The binder covers a largely helical surface of its target, where exposed leucine and isoleucine side chains lie among small serines, with an arginine on a nearby strand. The target is the catabolite repression HPr-like protein, or phosphocarrier protein, of Salipaludibacillus.

Target sequence: MEKKLMFCIPKGGFTVRESLEFVNFNSSFECEVSVVKNNRTINAKSILGTLSLLSTSKSGEELMIHLNGEDAEYASQQIARFIDKKITKANSKLDFSKPVESWL

The starting design is a helical minibinder of 70 residues: NNEEEEEADEDERRLRRFIRKALELYLKIEKKLQEAKEKGDESAEEIRKELKKVEEKYDKRIYEMAKALN

Structure prediction before any mutation:
Amino acid sequence: MEKKLMFCIPKGGFTVRESLEFVNFNSSFECEVSVVKNNRTINAKSILGTLSLLSTSKSGEELMIHLNGEDAEYASQQIARFIDKKITKANSKLDFSKPVESWL
Amino acid sequence: NNEEEEEADEDERRLRRFIRKALELYLKIEKKLQEAKEKGDESAEEIRKELKKVEEKYDKRIYEMAKALN
């Protein structure tokens, strides 16, 4: 089963610590987890592989996460949530007491 | 305690420097791999195995160093 997930690198990018957390999280899934950018495909369960891609990436650039395996759908949902929490944390100036509709 | 916070900051900086040196090696090997693949060179398979060994060796070390910071 194959899934693709797109995301933009958040403001400030990934720190080394955040990248390690990301790799550790990806490693919890059985499916293959890859990050694709500009003809490079990196094993997202490898610390070095992942850092090699993120170290040359800027905030706002798009990356594709490619998932291949039986748990790919579940993994894509969980990884999307992980990335969304990172993006929300990076933009923590937002007032979360307001309804989402007021931001649309 | 400032001494403990300062020591932890130094340990994190050591980890960052180690990672940076490992990335320099990784990127050099990955570049060789891409060049070999473009030429259809059979050495690409050997280079891919070398890259995987570097990943496994340094991933283990980085994980150990990061775990020790906790």

All structures and outcomes here are computed predictions, plausible but untested by experiment. Each variant makes replacements in the baseline, the best binder so far.

Q: What happens on changing glutamate 12 to aspartate and aspartate 59 to valine?

A: Predicted affinity falls steeply. Binder Glu12 has no steady partner, but Asp59, on the second helix, hydrogen bonds to target Ser46 and the backbone of Ile47 and Leu48. Valine's side chain cannot do this, a likely cause, although the variant has no reliable modelled placement.

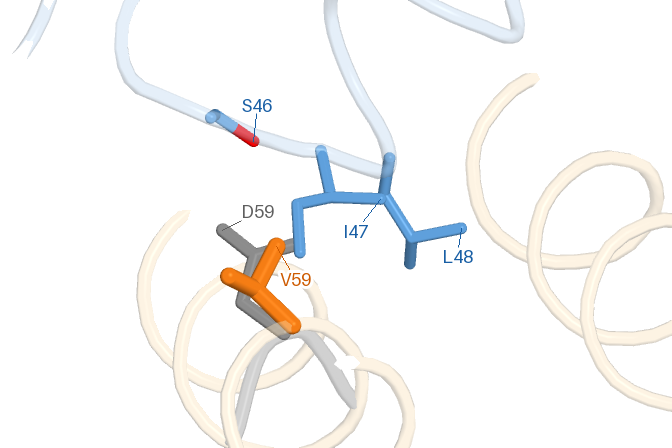
Aspartate 59 to valine beside target Ser46, Ile47 and Leu48, with the old side chain gray, the new one orange and the target blue. These views use one predicted model apiece and draw its polar contacts as dashes; the text counts only contacts that most of the models share.

Q: How about alanine 22 to leucine with glutamate 55 to tyrosine?

A: The pair is predicted to be very damaging. Binder Ala22, on the first helix, rests against target Leu48, and binder Glu55, on the second, against target Ser46. Larger side chains may crowd this patch, but their contacts are uncertain.

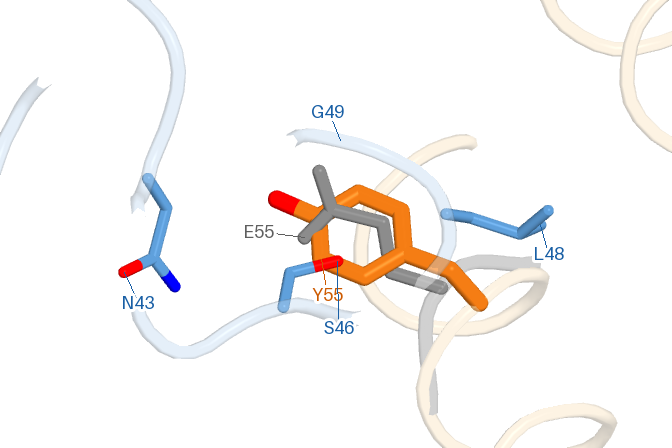
Glutamate 55 to tyrosine near target Asn43, Ser46 and Leu48.

Q: What follows from glutamate 30 to tryptophan and glutamate 55 to histidine?

A: Predicted affinity drops sharply, and no dependable complex emerges. Tryptophan cannot keep the salt bridge from binder Glu30 to target Arg40, and histidine may fit poorly against target Ser46.

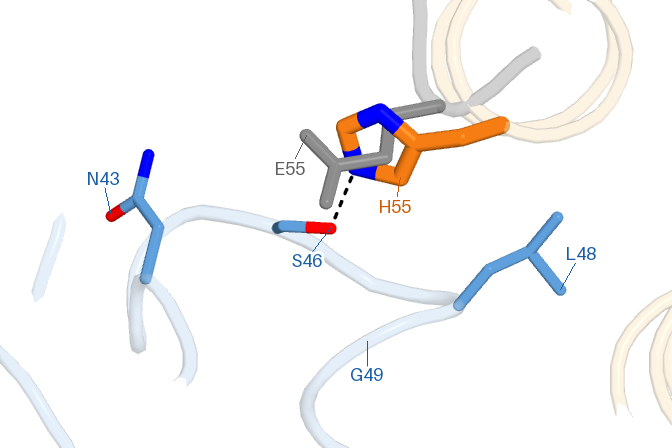
Glutamate 55 to histidine near target Asn43, Ser46 and Leu48.

Q: Suppose we change glutamate 12 to tyrosine, glutamate 55 to glutamine and aspartate 59 to arginine?

A: This is predicted to be severely damaging. The binder's placement is unclear, but a long, positive arginine seems ill suited to target backbone amides that previously met a short carboxylate.

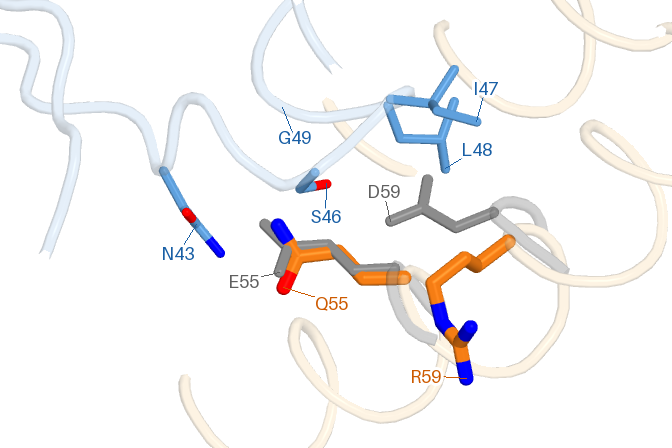
Aspartate 59 to arginine and glutamate 55 to glutamine near target Ser46, Ile47 and Leu48.

Q: What about glutamate 12 to isoleucine, leucine 23 to phenylalanine and isoleucine 62 to leucine?

A: Predicted affinity falls. Binder Leu23 lies against target Leu48, Leu51 and Ser52; phenylalanine keeps Ser52 but trades both leucines for Leu104. That trade may outweigh new contacts, including binder Ile12 with target Leu94. Binder position 62 still meets target Ile47.

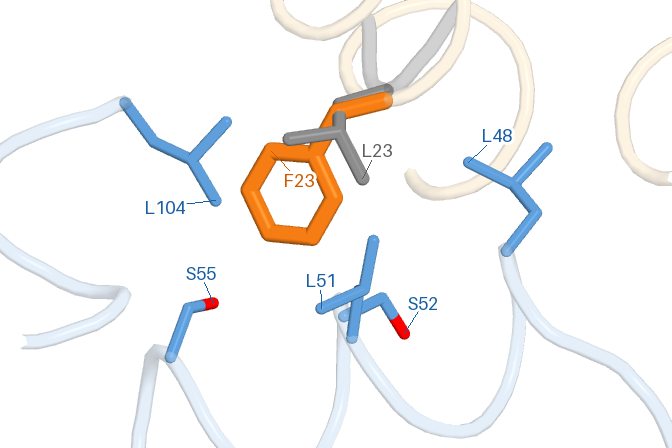
Leucine 23 to phenylalanine among target Leu48, Leu51, Ser52 and Leu104.

Q: And glutamate 12 to isoleucine with tyrosine 26 to histidine?

A: Predicted affinity rises, making this the baseline. Binder His26 keeps tyrosine's contacts with target Leu48, Gly49 and Ser52, and its smaller ring adds a hydrogen bond to Ser52. Binder Ile12 finds a hydrophobic partner in target Phe96, and binder Leu27 reaches target Thr56. Either replacement could explain the gain.

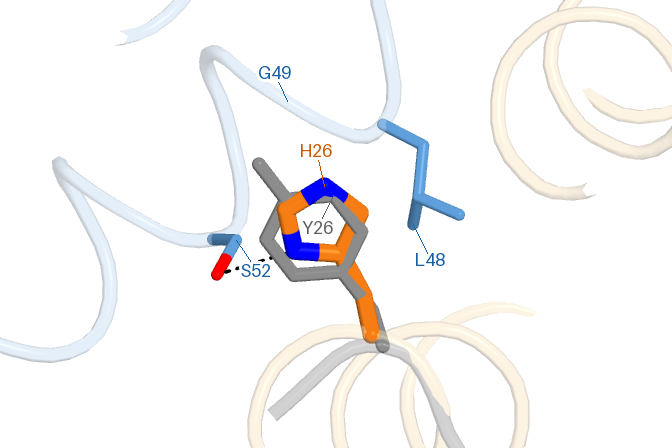
Tyrosine 26 to histidine beside target Leu48, Gly49 and Ser52.

Q: How do alanine 22 to serine, isoleucine 62 to phenylalanine and leucine 69 to glutamate fare?

A: They are predicted to be highly damaging. Binder Ser22 only grazes target Leu48, yet Phe62 spreads from target Ile47 onto Leu48 and Leu51, and Glu69 settles against target Leu94 and Phe96. Placing polar groups beside oily surfaces may cost more than the added contact repays.

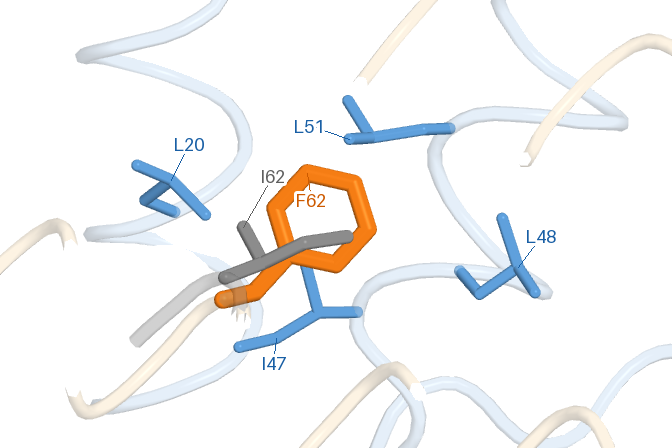
Isoleucine 62 to phenylalanine near target Ile47, Leu48 and Leu51.

Q: What comes of leucine 23 to valine, glutamate 55 to glutamine and aspartate 59 to glutamate?

A: Predicted affinity falls a long way. Binder Glu59 preserves aspartate's hydrogen bonds, but Val23 and Tyr58 lose target Leu48, Leu27 loses target Thr56, and Gln55 hardly reaches target Ser46. Even conservative replacements appear able to loosen the fit.

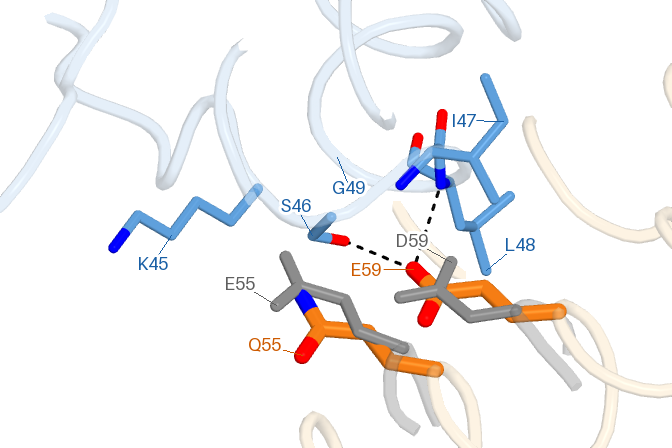
Aspartate 59 to glutamate and glutamate 55 to glutamine near target Ser46, Ile47 and Leu48.

Q: What if we change leucine 27 to phenylalanine, glutamate 30 to proline and leucine 69 to phenylalanine?

A: The set is predicted to be very damaging, leaving no trustworthy arrangement to inspect. Proline removes the salt bridge to target Arg40 and may kink the first helix, close to where binder Leu27 meets target Thr56.

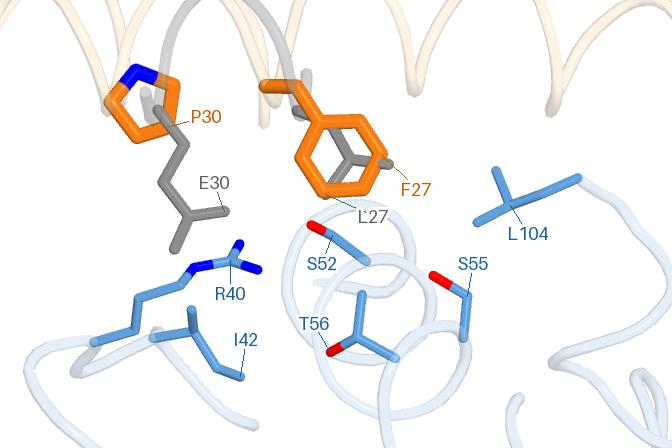
Leucine 27 to phenylalanine and glutamate 30 to proline near target Arg40 and Thr56.

Q: How about aspartate 11 to lysine, leucine 23 to isoleucine and glutamine 34 to leucine?

A: This variant is predicted to be advantageous and becomes the baseline. Binder Ile23, still hydrophobic but branched differently, keeps target Leu51 and Ser52 while exchanging Leu48 and Leu104 for Ser55. Binder Leu34 rests on target Asn39, which glutamine only brushed, and binder Lys11 has no steady partner. Closer packing may explain the gain.

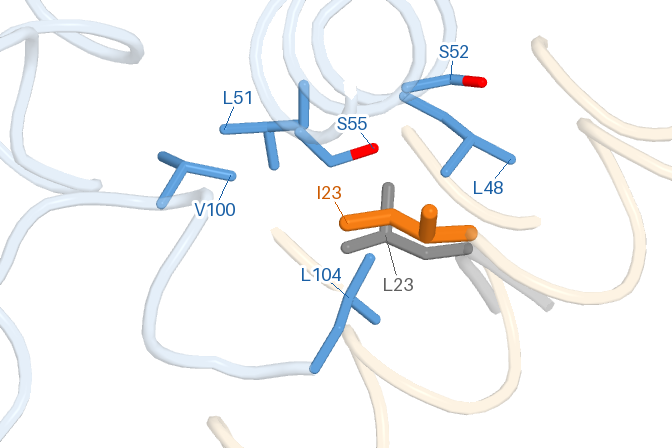
Leucine 23 to isoleucine among target Leu51, Ser52 and Ser55.

Q: What do glutamate 55 to aspartate and tyrosine 58 to arginine do?

A: Predicted affinity plunges. Binder Asp55 leaves target Ser46 for Leu48, which binder Arg58 also touches and His26 no longer does. That target leucine probably prefers an aromatic cover to charged neighbours.

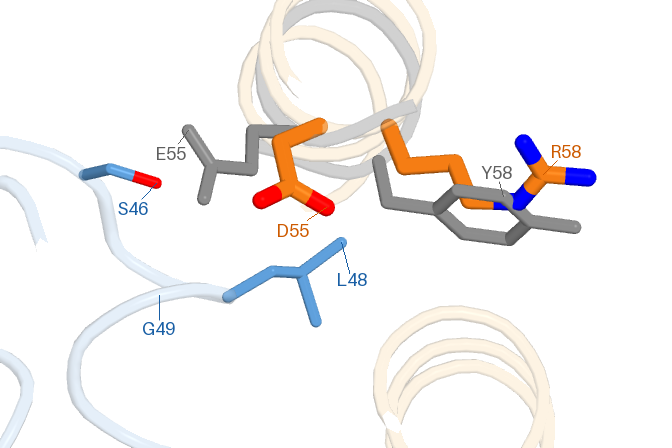
Glutamate 55 to aspartate and tyrosine 58 to arginine near target Ser46 and Leu48.

Q: And arginine 16 to asparagine, leucine 27 to methionine and aspartate 59 to serine?

A: Together they are predicted to be strongly damaging. Binder positions 16 and 27 keep their respective target partners, Trp103 and Thr56. Binder Ser59 still hydrogen bonds to target Ser46 and the Leu48 backbone but loses Ile47, suggesting that one hydroxyl cannot stand in for a carboxylate.

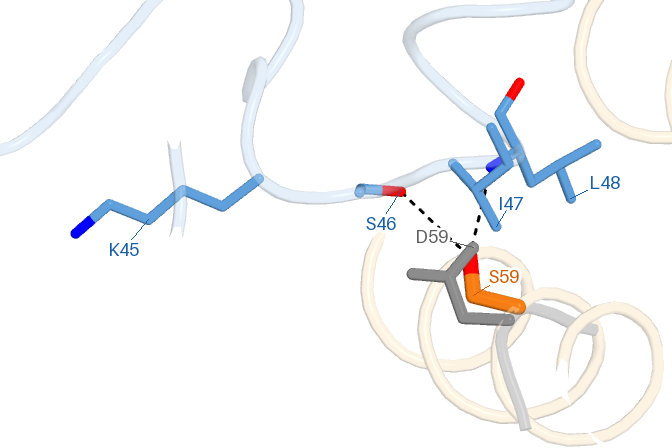
Aspartate 59 to serine beside target Ser46, Ile47 and Leu48.

Q: What is the effect of isoleucine 23 to glutamine with glutamate 38 to glutamine?

A: Predicted affinity falls greatly. Binder Gln23 merely skims target Leu51, Ser52 and Ser55, and the binder shifts, losing contacts with target Phe96 and Trp103. Since binder position 38 has no steady partner, polarity at 23 is the likelier cause.

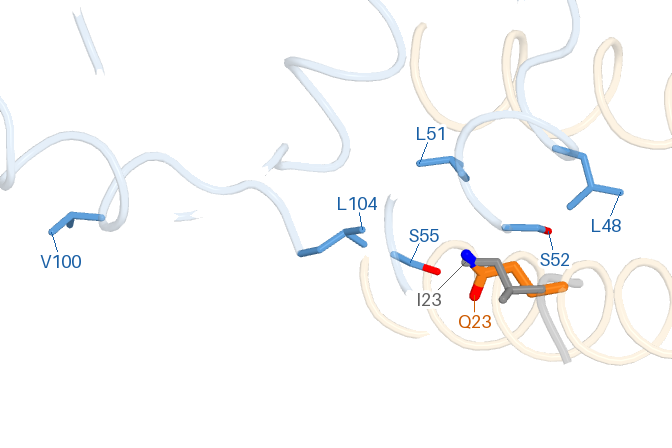
Isoleucine 23 to glutamine among target Leu51, Ser52 and Ser55.

Q: Suppose we change arginine 13 to lysine, isoleucine 19 to glutamine and leucine 69 to isoleucine?

A: The combination is predicted to be damaging. Binder Ile19 spans target Leu51 and Trp103, whereas glutamine keeps only Trp103, plausibly breaking a useful hydrophobic link. Binder position 69 moves from target Phe96 to Leu94, and position 13 remains without a regular contact.

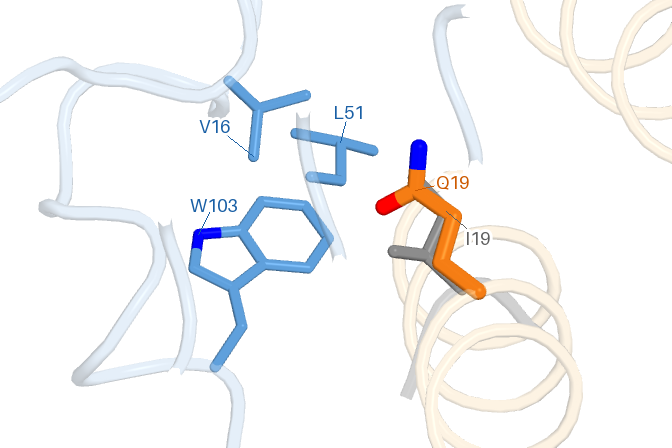
Isoleucine 19 to glutamine near target Val16, Leu51 and Trp103.

Q: What about glutamate 6 to alanine, aspartate 9 to leucine and tyrosine 63 to glutamate?

A: Predicted affinity rises, and all three join the baseline. Binder Glu63 lies against target Ile47, which tyrosine scarcely reached, while positions 6 and 9 make no lasting contact before or after. The contacts do not clearly explain this gain.

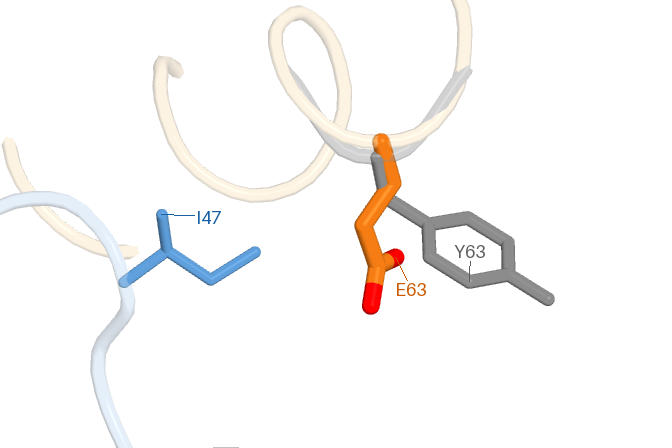
Tyrosine 63 to glutamate beside target Ile47.

Q: How do glutamate 30 to aspartate, glutamate 55 to aspartate and tyrosine 58 to lysine fare?

A: A large fall in affinity is predicted. Binder Asp30 retains the salt bridge to target Arg40, so suspicion rests on the others: Asp55 almost loses target Ser46, and Lys58 puts a charge where a ring covered target Leu48.

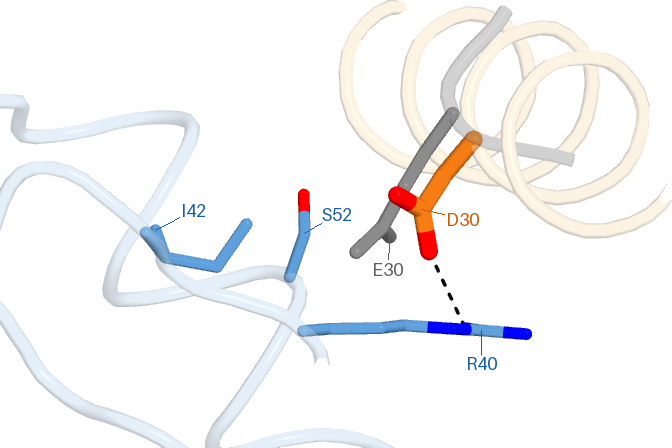
Glutamate 30 to aspartate near target Arg40, Ile42 and Ser52.

Q: What happens with arginine 16 to tyrosine and leucine 27 to lysine?

A: Predicted affinity falls. Binder Tyr16 meets target Phe96 and Trp103 and removes a positive charge near target Lys98, but gives up arginine's hydrogen bond to the target's Ser102 backbone. Binder Lys27 swaps contact with target Thr56 for a hydrogen bond to Ser55, which binder Ile23 stops touching. The losses apparently outweigh the gains.

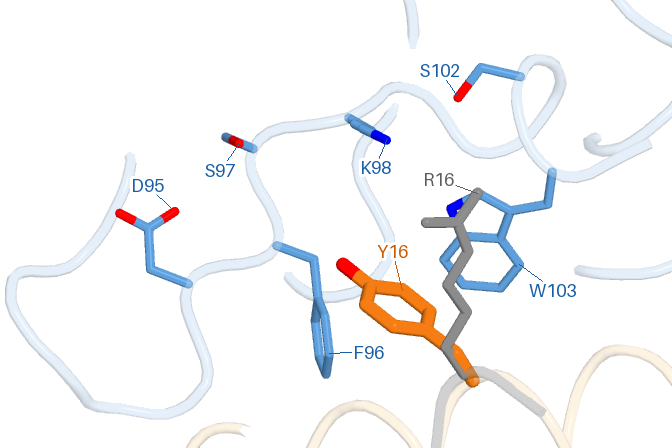
Arginine 16 to tyrosine near target Phe96, Lys98, Ser102 and Trp103.

The best design carries Ala6, Leu9, Lys11, Ile12, Ile23, His26, Leu34 and Glu63. Its interface is confidently modelled, and it is predicted to be far better than the start.

Final sequence: NNEEEAEALEKIRRLRRFIRKAIELHLKIEKKLLEAKEKGDESAEEIRKELKKVEEKYDKRIEEMAKALN

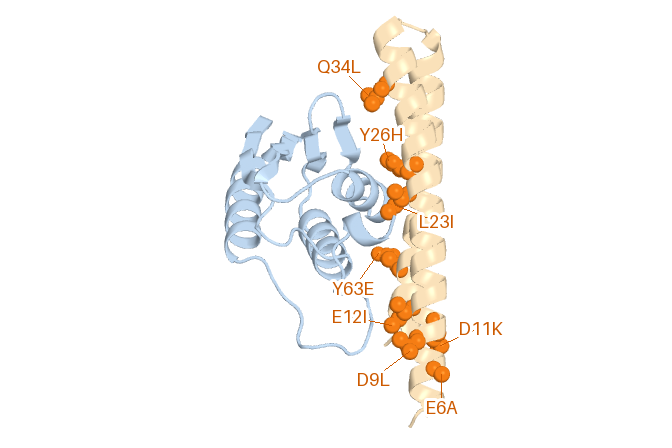
The final complex, with the target pale blue, the binder pale orange and side chains that differ from the start as orange spheres.

Because replacements come in groups, the needs of single positions are inferred. On the binder's first helix, the predictions favor aliphatic side chains at 19 and 23 against target Leu51, histidine at 26 to hydrogen bond with target Ser52, and an acid at 30 for target Arg40. Around these, binder Ile12, Arg16, Leu27 and Leu34 meet target Leu94, Trp103, Thr56 and Asn39, respectively, while a small Ala22 fits beside target Leu48.

On the second helix, the predictions favor aspartate at 59 for target Ser46 and the adjoining backbone, glutamate at 55 beside the same serine, tyrosine at 58 over target Leu48, and Ile62 and Glu63 against target Ile47. They argue against polar side chains at binder positions 19, 22 and 23, extra bulk at 22, 23 and 62, positive charge at 58, proline within the first helix, and even conservative replacements at 55 and 59.